Biochemist: A histidine on a loop of our target, glucosyl-3-phosphoglycerate synthase, nestles against the first helix of a 71-residue minibinder.

The target is: MKPVCSIVIRAFNEEKHIGRLLNGIARQTVKDVQVILVDSGSTDRTVEIARSHGAEVVSISPEEFTFGRSLNAGMRQAKAELVLIASAHVYPVYPDWIERMLEPFGDEKIALTYGKQRGVAASQFSEQQLFTHWYPDQSQSPQDHPFCNNANAAIRRRLWEEHAYDENLPGLEDLEWAKWAFEQGYRIAYLAEAEIIHVHGESWQGIHKRYMREGMAFKQIYPHASFSLADLWSLFLKNSFSDLNQAARQRVFFRQFVNVLRFRWMQFHGTYIGYKRSGPLTWQLKQSFYYPRENGKPNGQSSRRDVKPITYD

The starting binder is: MKKRKKKPINDEEYEKFMKKLEKLMLKLKLSTPSGDAFSLASRIQKAIELAKERGNPEEVEEMIEELEKLV

Modelled complex:
């Protein structure tokens, strides 16, 4: 008998977070759920914890890893027609998260749903501003554009069989797939009620590398786009001033001044470098993007405060 | 009484419009975007593709100018 849905979770060294996600899944109103963890070389207790919660584990080697390859490995294992995709370091806020994510698929024109994401208090101020614009409190079903996010998404397996995730993109595999679906005449639904908390914080180098790989990916997905040095400076100044105005309104201007400038610089300089980058995803570049070194460098160390979700009993 | 289309846009005009549109889409993704701006961008893309068959570059240019105001 097929499960009601399958959930594909990508993980690398997520022992601190994966148990909470799996507990959140167990507390959902939808009970018949296949959980698939795609492990890309964990050296900690990630796989052990996942198996103890009944998850099926699929392995992909670090040399083969891209977001698309990892997701495709999980999709091949999925038995259900509707497949949720989640990051290992998120957790659902409400017990009807899966139910809300699946409901729009009653309309055959819906190819993809995605839900609201909220960061923890330690998230960078500028990133919180971006989240409020990407993930508003108002659902949109249908949505008239292809932007979405695979930290909190669901797709039809039969459409994935027509078009798999691009395995060569360094990021934005979600955007490429959604763009394809949109161009085929399908629609996308944004569900504000299907909210997850996104826990993982990034170092400044992590932010820079993320925008670098996304710049490289966007160039491949939208090949006419360019991103000049003038674009970098214009966007840096405009968005820094906008964020600082918001920081003043929230009475945190002086506390956030340096952080805003640093985030926006990392964002736009990273994007610029990604646009100047040519050539393939070498192992050295993939290692830099997906397997950052932890030798003496802080990782996840921050002054952020954990947001307490609904009680998980 | 619709204005008569002159002719389909050529490859050079197509590339020009797509460069403008896709650059604006990148800027919107990186900034504080609005849903209206992304919906307008999607409509512009469809208008450019239609202009390859029927040619209405003035309409496409007006829509691009509108999107530029939202960036």
């Amino acid at each position: 008998m097929k499960p009601v849905c399958s959930i594909v979770i990508r993980a690398f060294n997520e022992e601190k977070h994966i148990g909470r996600l799996l507990n959140g899944i167990a507390r959902q109103t939808v009970k018949d759920v296949q959980v698939i963890l795609v492990d890309s070389g964990s050296t900690d207790r990630t796989v052990e914890i996942a198996r103890s919660h009944g998850a099926e584990v699929v392995s992909i080697s670090p040399e083969e890893f891209t977001f698309g390859r990892s997701l495709n490995a999980g999709m091949r294992q999925a038995k259900a027609e509707l497949v949720l995709i989640a990051s290992a370091h998120v957790y659902p806020v409400y017990p009807d998260w899966i139910e809300r994510m699946l409901e729009p698929f009653g309309d055959e024109k819906i190819a993809l749903t995605y839900g609201k994401q909220r960061g923890v208090a330690a998230s960078q101020f500028s990133e919180q501003q971006l989240f409020t614009h990407w993930y508003p409190d108002q659902s949109q079903s249908p949505q008239d554009h292809p932007f979405c996010n695979n930290a909190n998404a669901a797709i039809r397996r039969r459409l994935w069989e027509e078009h798999a995730y691009d395995e060569n993109l360094p990021g934005l595999e979600d955007l490429e797939w959604a763009k394809w679906a949109f161009e085929q005449g399908y629609r996308i639904a944004y569900l504000a009620e299907a909210e997850i908390i996104h826990v993982h914080g990034e170092s400044w180098q992590g932010i820079h590398k993320r925008y670098m790989r996304e710049g490289m990916a966007f160039k491949q997905i939208y090949p006419h786009a360019s991103f000049s040095l003038a674009d970098l400076w214009s966007l840096f100044l405009k968005n820094s001033f906008s964020d600082l105005n918001q920081a003043a309104r929230q009475r945190v201007f002086f506390r956030q001044f340096v952080n805003v400038l640093r985030f926006r610089w990392m964002q736009f300089h990273g994007t610029y470098i990604g646009y100047k980058r040519s050539g393939p995803l070498t192992w050295q570049l993939k290692q830099s993007f997906y397997y950052p070194r932890e030798n003496g460098k802080p990782n996840g160390q921050s002054s952020r405060r954990d947001v307490k979700p609904i009680t998980y009993d | 009484m619709k204005k008569r289309k002159k002719k389909p846009i050529n490859d050079e005009e197509y590339e020009k419009f797509m460069k403008k549109l896709e650059k604006l889409m990148l800027k919107l993704k990186l900034s504080t975007p609005s849903g209206d701006a992304f919906s307008l961008a999607s409509r512009i893309q469809k208008a450019i593709e239609l202009a390859k068959e029927r040619g209405n570059p003035e309409e496409v240019e007006e829509m691009i100018e509108e999107l530029e105001k939202l960036v």

Structural biologist: That is the target's His224. Every residue we discuss above 100 is the target's, and the rest are the binder's. All structures and binding effects here are computed, and only experiments could confirm them. Each design modifies the best so far, which we call the template.

Biochemist: On helix 1, Leu26 touches Phe218, Phe227 and Tyr275, while Lys29 lies against Trp134, Phe147, Leu172 and Phe218 and pairs with Glu214. Phe38, on helix 2, meets Trp134, His145 and Phe147. What do p.Leu26Ala, p.Lys29Ser and p.Phe38Tyr do to affinity?

Structural biologist: They lower predicted affinity sharply. Ala26 and Ser29 reach only Phe218, and Tyr38 only His145. Shortening the helix 1 side chains probably leaves aromatic surface uncovered, besides removing the salt bridge.

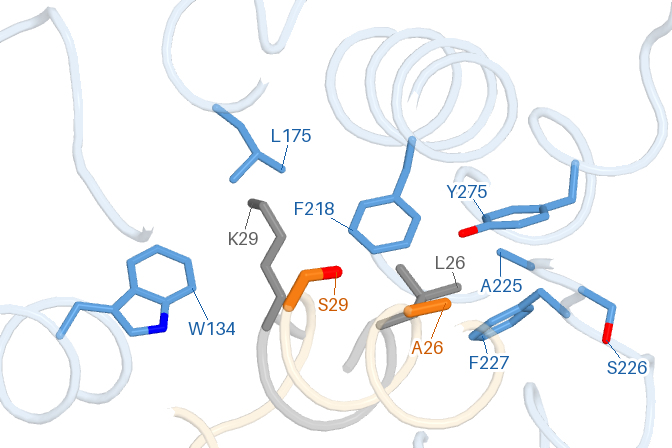
Substitutions p.Lys29Ser and p.Leu26Ala near Trp134, Phe218 and Tyr275, with old side chains gray, new ones orange and target residues blue. These views use one predicted model apiece and draw its polar contacts as dashes; a bond that most other predictions lack is treated as absent in the text.

Biochemist: Glu22, on helix 1, rests against Tyr222 and hydrogen-bonds to His224 and the backbone of His224 and Ala225. Leu30 sits among Tyr211, Phe227, Phe268 and Thr271. Are p.Glu22Phe, p.Leu26Met and p.Leu30Lys favourable or unfavourable?

Structural biologist: Strongly unfavourable in the prediction, with no reliable placement of the binder. Plausibly, phenylalanine cannot replace the hydrogen bonds, and lysine's charge suits the greasy pocket poorly.

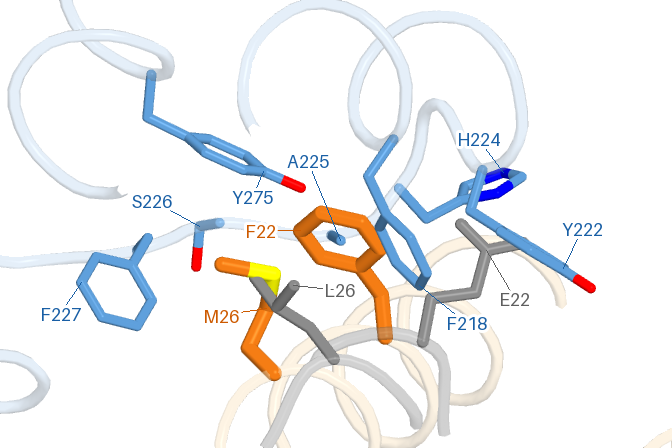
Substitutions p.Glu22Phe and p.Leu26Met, overlaid on the template's pose, near Phe218 and His224.

Biochemist: Ser31, ending helix 1, grazes Leu130, Leu235 and Asn239. Would you expect p.Ser31Ile, with p.Glu22Leu and p.Leu26Met, to loosen the hold?

Structural biologist: Yes, the modelled hold loosens greatly. The pose is too uncertain for reading contacts, but leucine cannot make Glu22's side-chain hydrogen bonds, which may contribute.

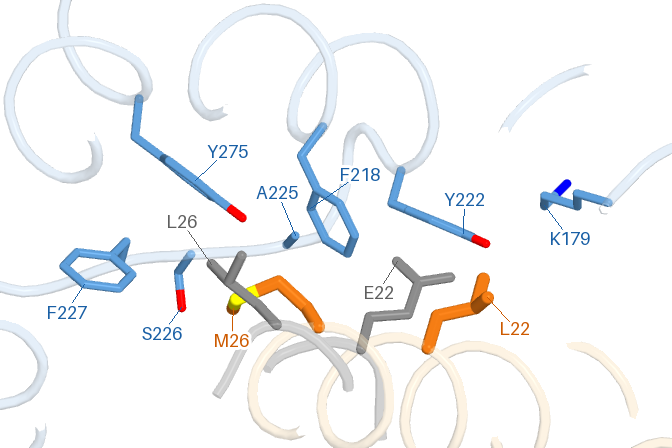
Substitutions p.Leu26Met and p.Glu22Leu near Phe218, Tyr222 and Tyr275.

Biochemist: Pro33, in the following loop, leans on His133 and bonds to it through the backbone. Is the design with p.Glu22Lys, p.Lys29Gly and p.Pro33Glu an improvement or a regression?

Structural biologist: A large predicted regression, without a trustworthy pose. Reversing the charge at 22 may disrupt its bonds, while glycine removes Lys29's side chain and tends to destabilize helices.

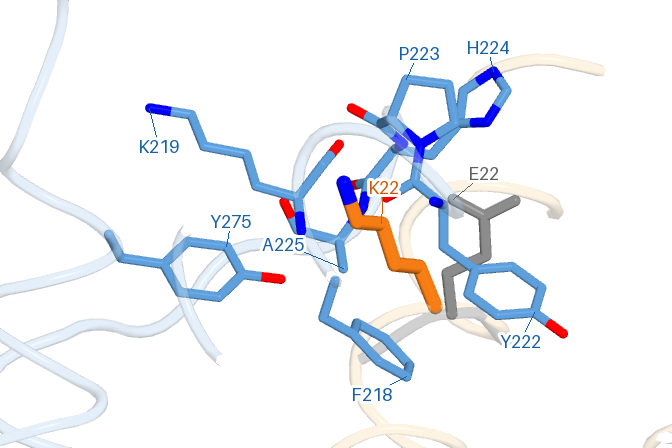
Substitution p.Glu22Lys, overlaid on the template's pose, near Tyr222, His224 and Ala225.

Biochemist: Ser39, on helix 2, brushes Asp144 and His145, and Pro57, on helix 3, has no lasting target contact. How do p.Lys29Arg, p.Ser39Thr and p.Pro57Ala affect affinity?

Structural biologist: They raise predicted affinity, and this becomes the template. Arg29 lies against Phe147 and Phe218, Thr39 remains peripheral, and Ala57 gains no partner. Some contact with His133 is lost, so the contacts don't explain the gain. Alanine might steady helix 3, but no substitution is isolated.

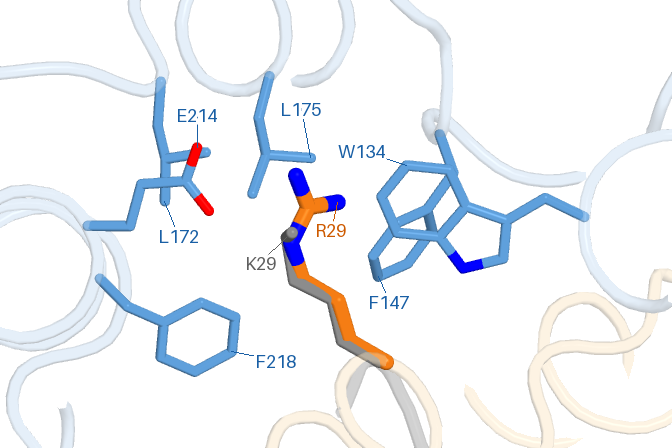
Substitution p.Lys29Arg near Trp134, Phe147, Glu214 and Phe218.

Biochemist: On helix 1, Lys19 touches His224, as Glu22 does, and Lys27 pairs with Asp231 and contacts Leu235. Do p.Lys19Gln, p.Glu22Asn and p.Lys27Phe favour binding?

Structural biologist: No, they are computed to be very unfavourable. Gln19 retains His224, but Asn22 merely touches Tyr222. Phe27 adds Phe227 while giving up the salt bridge. The extra packing apparently cannot repay the lost polar bonds.

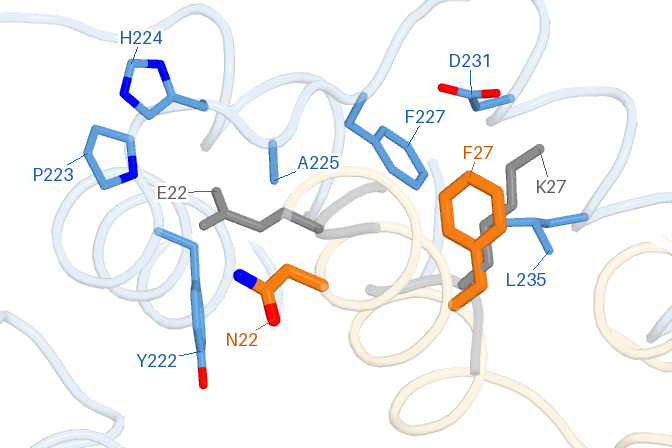
Substitutions p.Glu22Asn and p.Lys27Phe near His224, Phe227 and Asp231.

Biochemist: Leu30 fills its pocket, its backbone bonding to Arg264 and Gln267. Phe38 now meets His145 and Phe147, and Lys46, on helix 2, skims Phe182. Would p.Leu30Val, p.Phe38Tyr and p.Lys46Gln loosen the hold?

Structural biologist: Yes, the expected hold is much looser. Tyr38 and Gln46 keep their neighbours, but Val30 retains only Phe268 and the Gln267 bond. Valine is probably too short for the pocket.

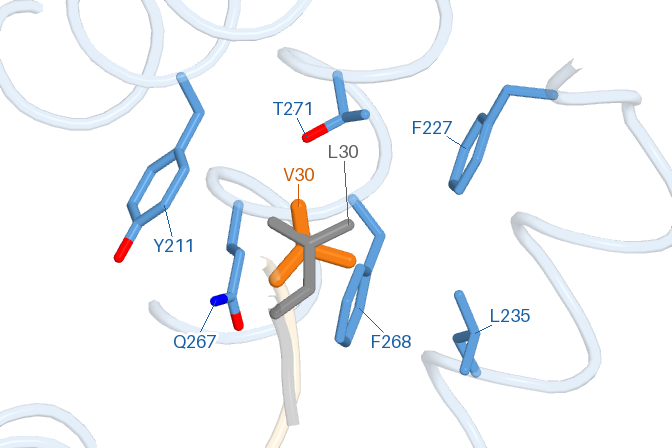
Substitution p.Leu30Val near Tyr211, Phe227 and Phe268.

Biochemist: Glu15, on helix 1, hydrogen-bonds to His224, like Glu22, while Ser31 remains marginal. Do p.Glu15Leu, p.Glu22Asp and p.Ser31Phe improve on the template?

Structural biologist: No, predicted binding regresses badly. Leu15 touches His224 without bonding, and Asp22 misses the Ala225 backbone bond. Phe31 meets Leu235, while Lys27 loses that contact and its salt bridge. Shorter reach at 22 and crowding at 31 may both matter.

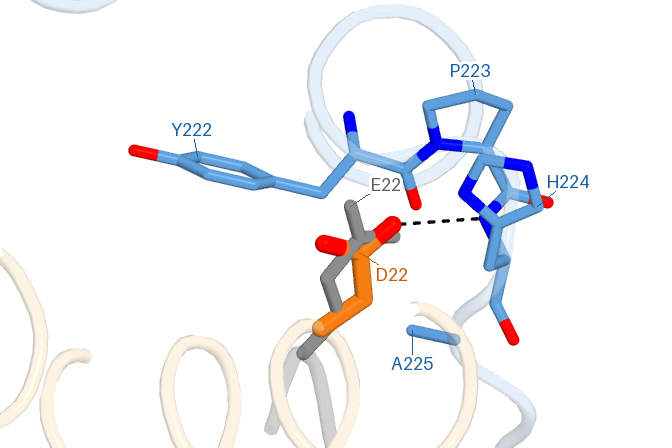
Substitution p.Glu22Asp near Tyr222, His224 and Ala225.

Biochemist: Met25, on helix 1, contacts Phe147 and Tyr222, beside Arg29 on Phe147 and Phe218. What happens to affinity with p.Glu22Ser, p.Met25Ile and p.Arg29Gln?

Structural biologist: Computed affinity falls steeply. Ser22 touches the His224 loop without hydrogen bonds, Ile25 trades Phe147 for Phe218, and Gln29 keeps only Phe218. These side chains seem to lack the necessary reach.

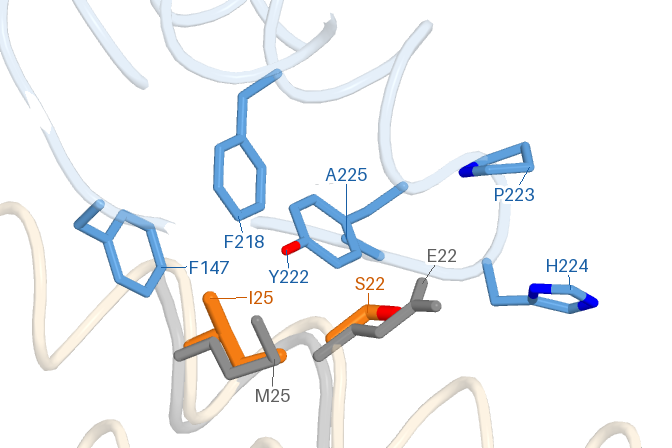
Substitutions p.Glu22Ser and p.Met25Ile near Phe147, Tyr222 and His224.

Biochemist: Leu26 still lies against Phe218, Phe227 and Tyr275, between Glu22 and Arg29. Is combining p.Glu22Met, p.Leu26Phe and p.Arg29Val favourable?

Structural biologist: It is predicted to be highly unfavourable, and no dependable pose emerges. Lost hydrogen bonding at 22, bulk at 26 and shortening at 29 are all possible causes.

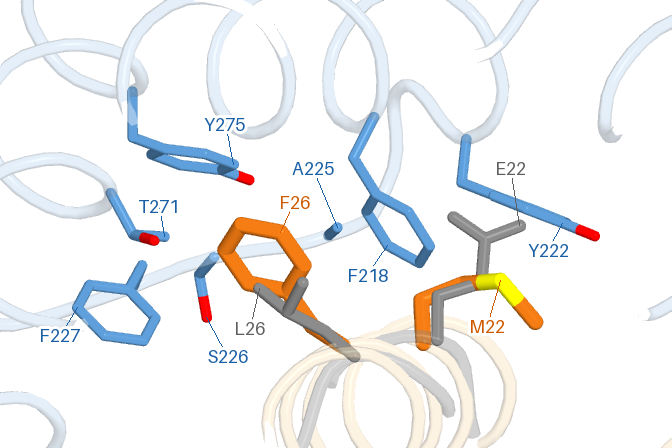
Substitutions p.Leu26Phe and p.Glu22Met near Phe218, Tyr222 and Phe227.

Biochemist: Take that same leucine, Glu15 with its His224 bond, and the lightly engaged Ser31. Would p.Glu15Asp, p.Leu26Tyr and p.Ser31Lys weaken the grip?

Structural biologist: Yes, the modelled grip weakens severely, and the binder's position is uncertain. Tyrosine may be too large among the target's rings, though either companion could share the blame.

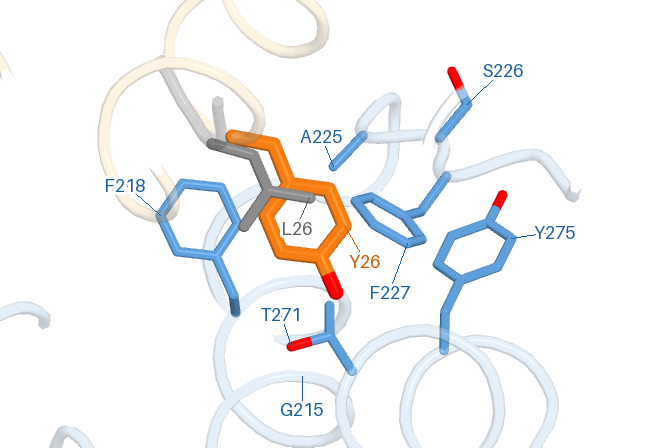
Substitution p.Leu26Tyr near Phe218, Phe227 and Tyr275.

Biochemist: Met25 and Arg29 share Phe147, and Thr39 grazes Asp144 and His145. Are p.Met25Tyr, p.Arg29Tyr and p.Thr39Ser a step forward or back?

Structural biologist: A long step back in predicted binding. Tyr25 keeps only Tyr222, Tyr29 meets Phe147, Leu175 and Phe218, and Ser39 bonds to Asp144. Leu30 loses its backbone bond to Arg264, so perhaps the rigid rings disturb how the helix sits.

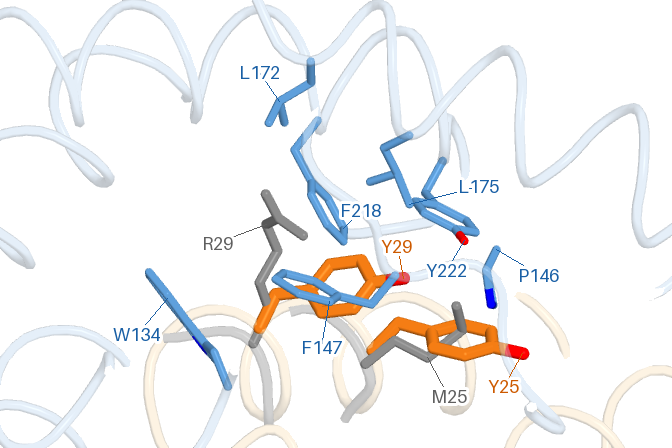
Substitutions p.Arg29Tyr and p.Met25Tyr near Phe147, Leu175 and Tyr222.

Biochemist: With Leu26 among its aromatic partners, Thr39 brushing Asp144 and Lys46 skimming Phe182, what do p.Leu26Glu, p.Thr39Ala and p.Lys46Glu do to affinity?

Structural biologist: Predicted affinity rises, and all three enter the template. Glu26 gives up Phe227 but keeps Phe218 and Tyr275, now hydrogen-bonding to that tyrosine. Ala39 stays marginal, Glu46 has no steady partner, and Phe38 regains Trp134. Glutamate may suit this spot by laying its stem against the rings while its tip accepts a bond, though its contribution isn't isolated.

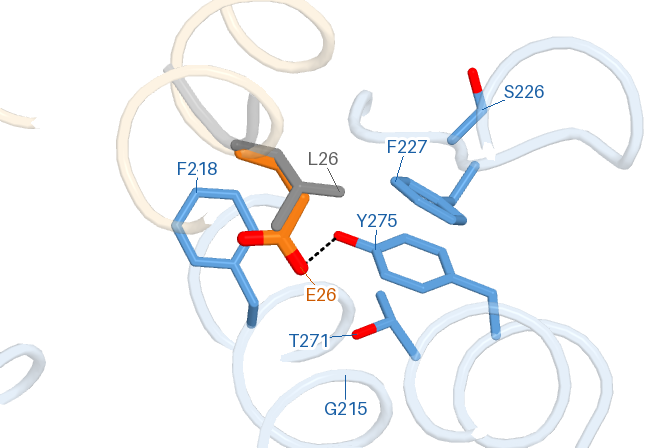
Substitution p.Leu26Glu near Phe218, Phe227 and Tyr275.

Biochemist: Pro33 now rests on His133 and Trp134, and Phe38 on Trp134, His145 and Phe147. Met63, on helix 3, makes no consistent contact. Are p.Pro33Ala, p.Phe38His and p.Met63Tyr favourable or unfavourable?

Structural biologist: Unfavourable, by the prediction. Ala33 makes a backbone bond to His133, His38 keeps only His145, and Tyr63 remains unengaged. Positions 29, 33 and 38 all lose Trp134, which probably outweighs new contacts from Thr32.

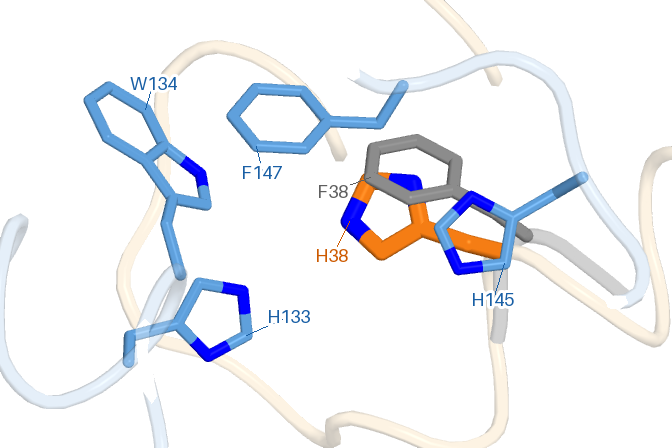
Substitution p.Phe38His near Trp134, His145 and Phe147.

Biochemist: Lys23, on helix 1, pairs with Asp231, and Leu30 occupies its pocket. Ser42, on helix 2, bonds to Asp144's backbone and touches Phe182. Would p.Lys23Asn, p.Leu30Trp and p.Ser42Asn loosen the hold?

Structural biologist: Yes, the computed hold loosens drastically. The binder shifts, Asn23 and Trp30 have no stable contacts, Asn42 just grazes His145, and Glu26 loses its Tyr275 bond. Tryptophan likely cannot fit the pocket.

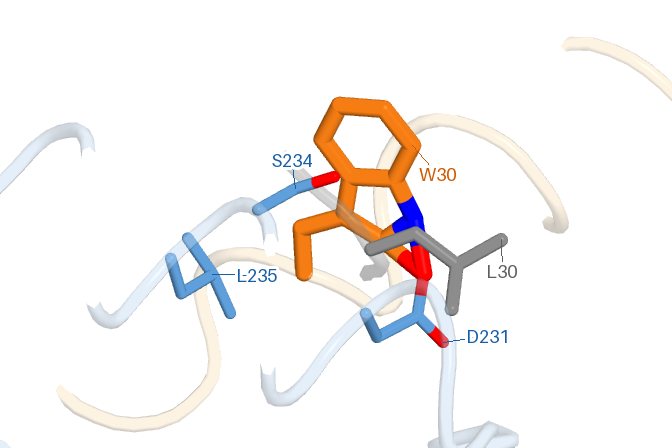
Substitution p.Leu30Trp near Asp231, Ser234 and Leu235, with the old binder overlaid on the new pose.

Biochemist: In this template Arg29 contacts Trp134, Phe147 and Phe218 and pairs with Glu214. Lys23 and Phe38 keep the partners just described. Do p.Lys23Leu, p.Arg29Glu and p.Phe38Leu bring improvement or regression?

Structural biologist: A major predicted regression, with no convincing pose. Glu29 would plausibly repel Glu214, while the leucines would forfeit a salt bridge and an aromatic ring.

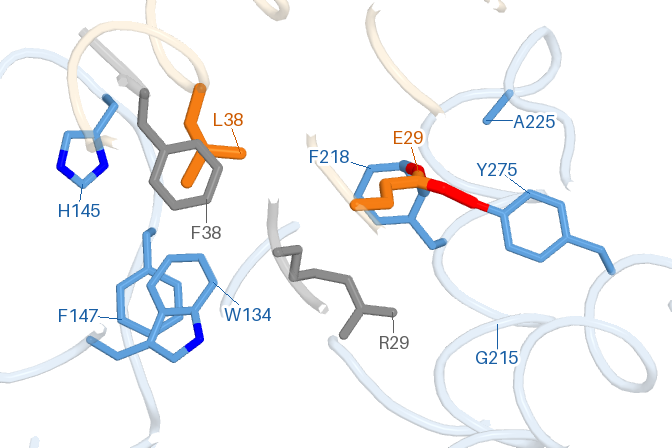
Substitutions p.Arg29Glu and p.Phe38Leu near Trp134, Phe147 and Phe218.

Biochemist: Glu26 bonds to Tyr275, Pro33 covers His133 and Trp134, and Ser42 bonds to Asp144. How does affinity respond to p.Glu26Gln, p.Pro33Leu and p.Ser42Arg?

Structural biologist: It is predicted to drop. Gln26 and Arg42 preserve those hydrogen bonds, and Gln26 adds Phe227. Leu33, however, moves to Lys238 and Asn239, and the binder's terminal Val71 loses its backbone bond to Lys238. The rearranged loop may be the cost.

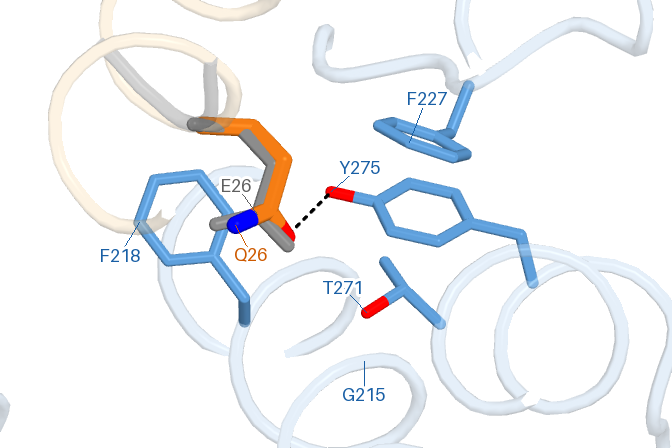
Substitution p.Glu26Gln near Phe218, Phe227 and Tyr275.

Biochemist: Which design is best overall?

Structural biologist: The one carrying p.Leu26Glu, p.Lys29Arg, p.Ser39Ala, p.Lys46Glu and p.Pro57Ala relative to the start. Its predicted binding is far better, and its interface is confidently modelled.

Its sequence is: MKKRKKKPINDEEYEKFMKKLEKLMEKLRLSTPSGDAFALASRIQEAIELAKERGNAEEVEEMIEELEKLV

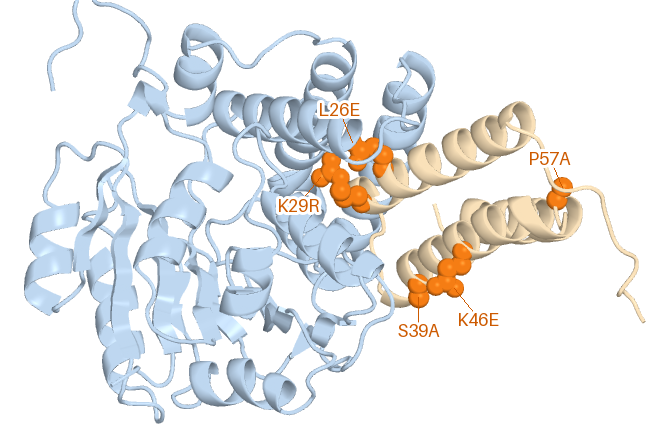
The whole final complex, with the target pale blue, the binder pale orange and side chains that differ from the start as orange spheres.

Biochemist: So what does this target want from a binder?

Structural biologist: Substitutions always come in groups here, so individual preferences are inferences. The predictions favour an interface carried by helix 1. Position 22 wants glutamate, long enough to bond with both His224 and the Ala225 backbone; every design replacing it fares far worse. Position 30 wants leucine, sized for the pocket of Tyr211, Phe227, Phe268 and Thr271. Position 26 accommodates leucine, but the best design has glutamate bonding to Tyr275. Position 29 suits a long, positive side chain that crosses the aromatic surface toward Glu214.

Around these, the predictions favour keeping Glu15 at His224, Met25 at Tyr222, Lys23 and Lys27 at Asp231, Ser42 at Asp144, and Pro33 and Phe38 against Trp134. They argue against shrinking, enlarging or charging position 30, putting aromatic rings at 26, making 29 short or acidic, and trading polar bonds for hydrophobic bulk.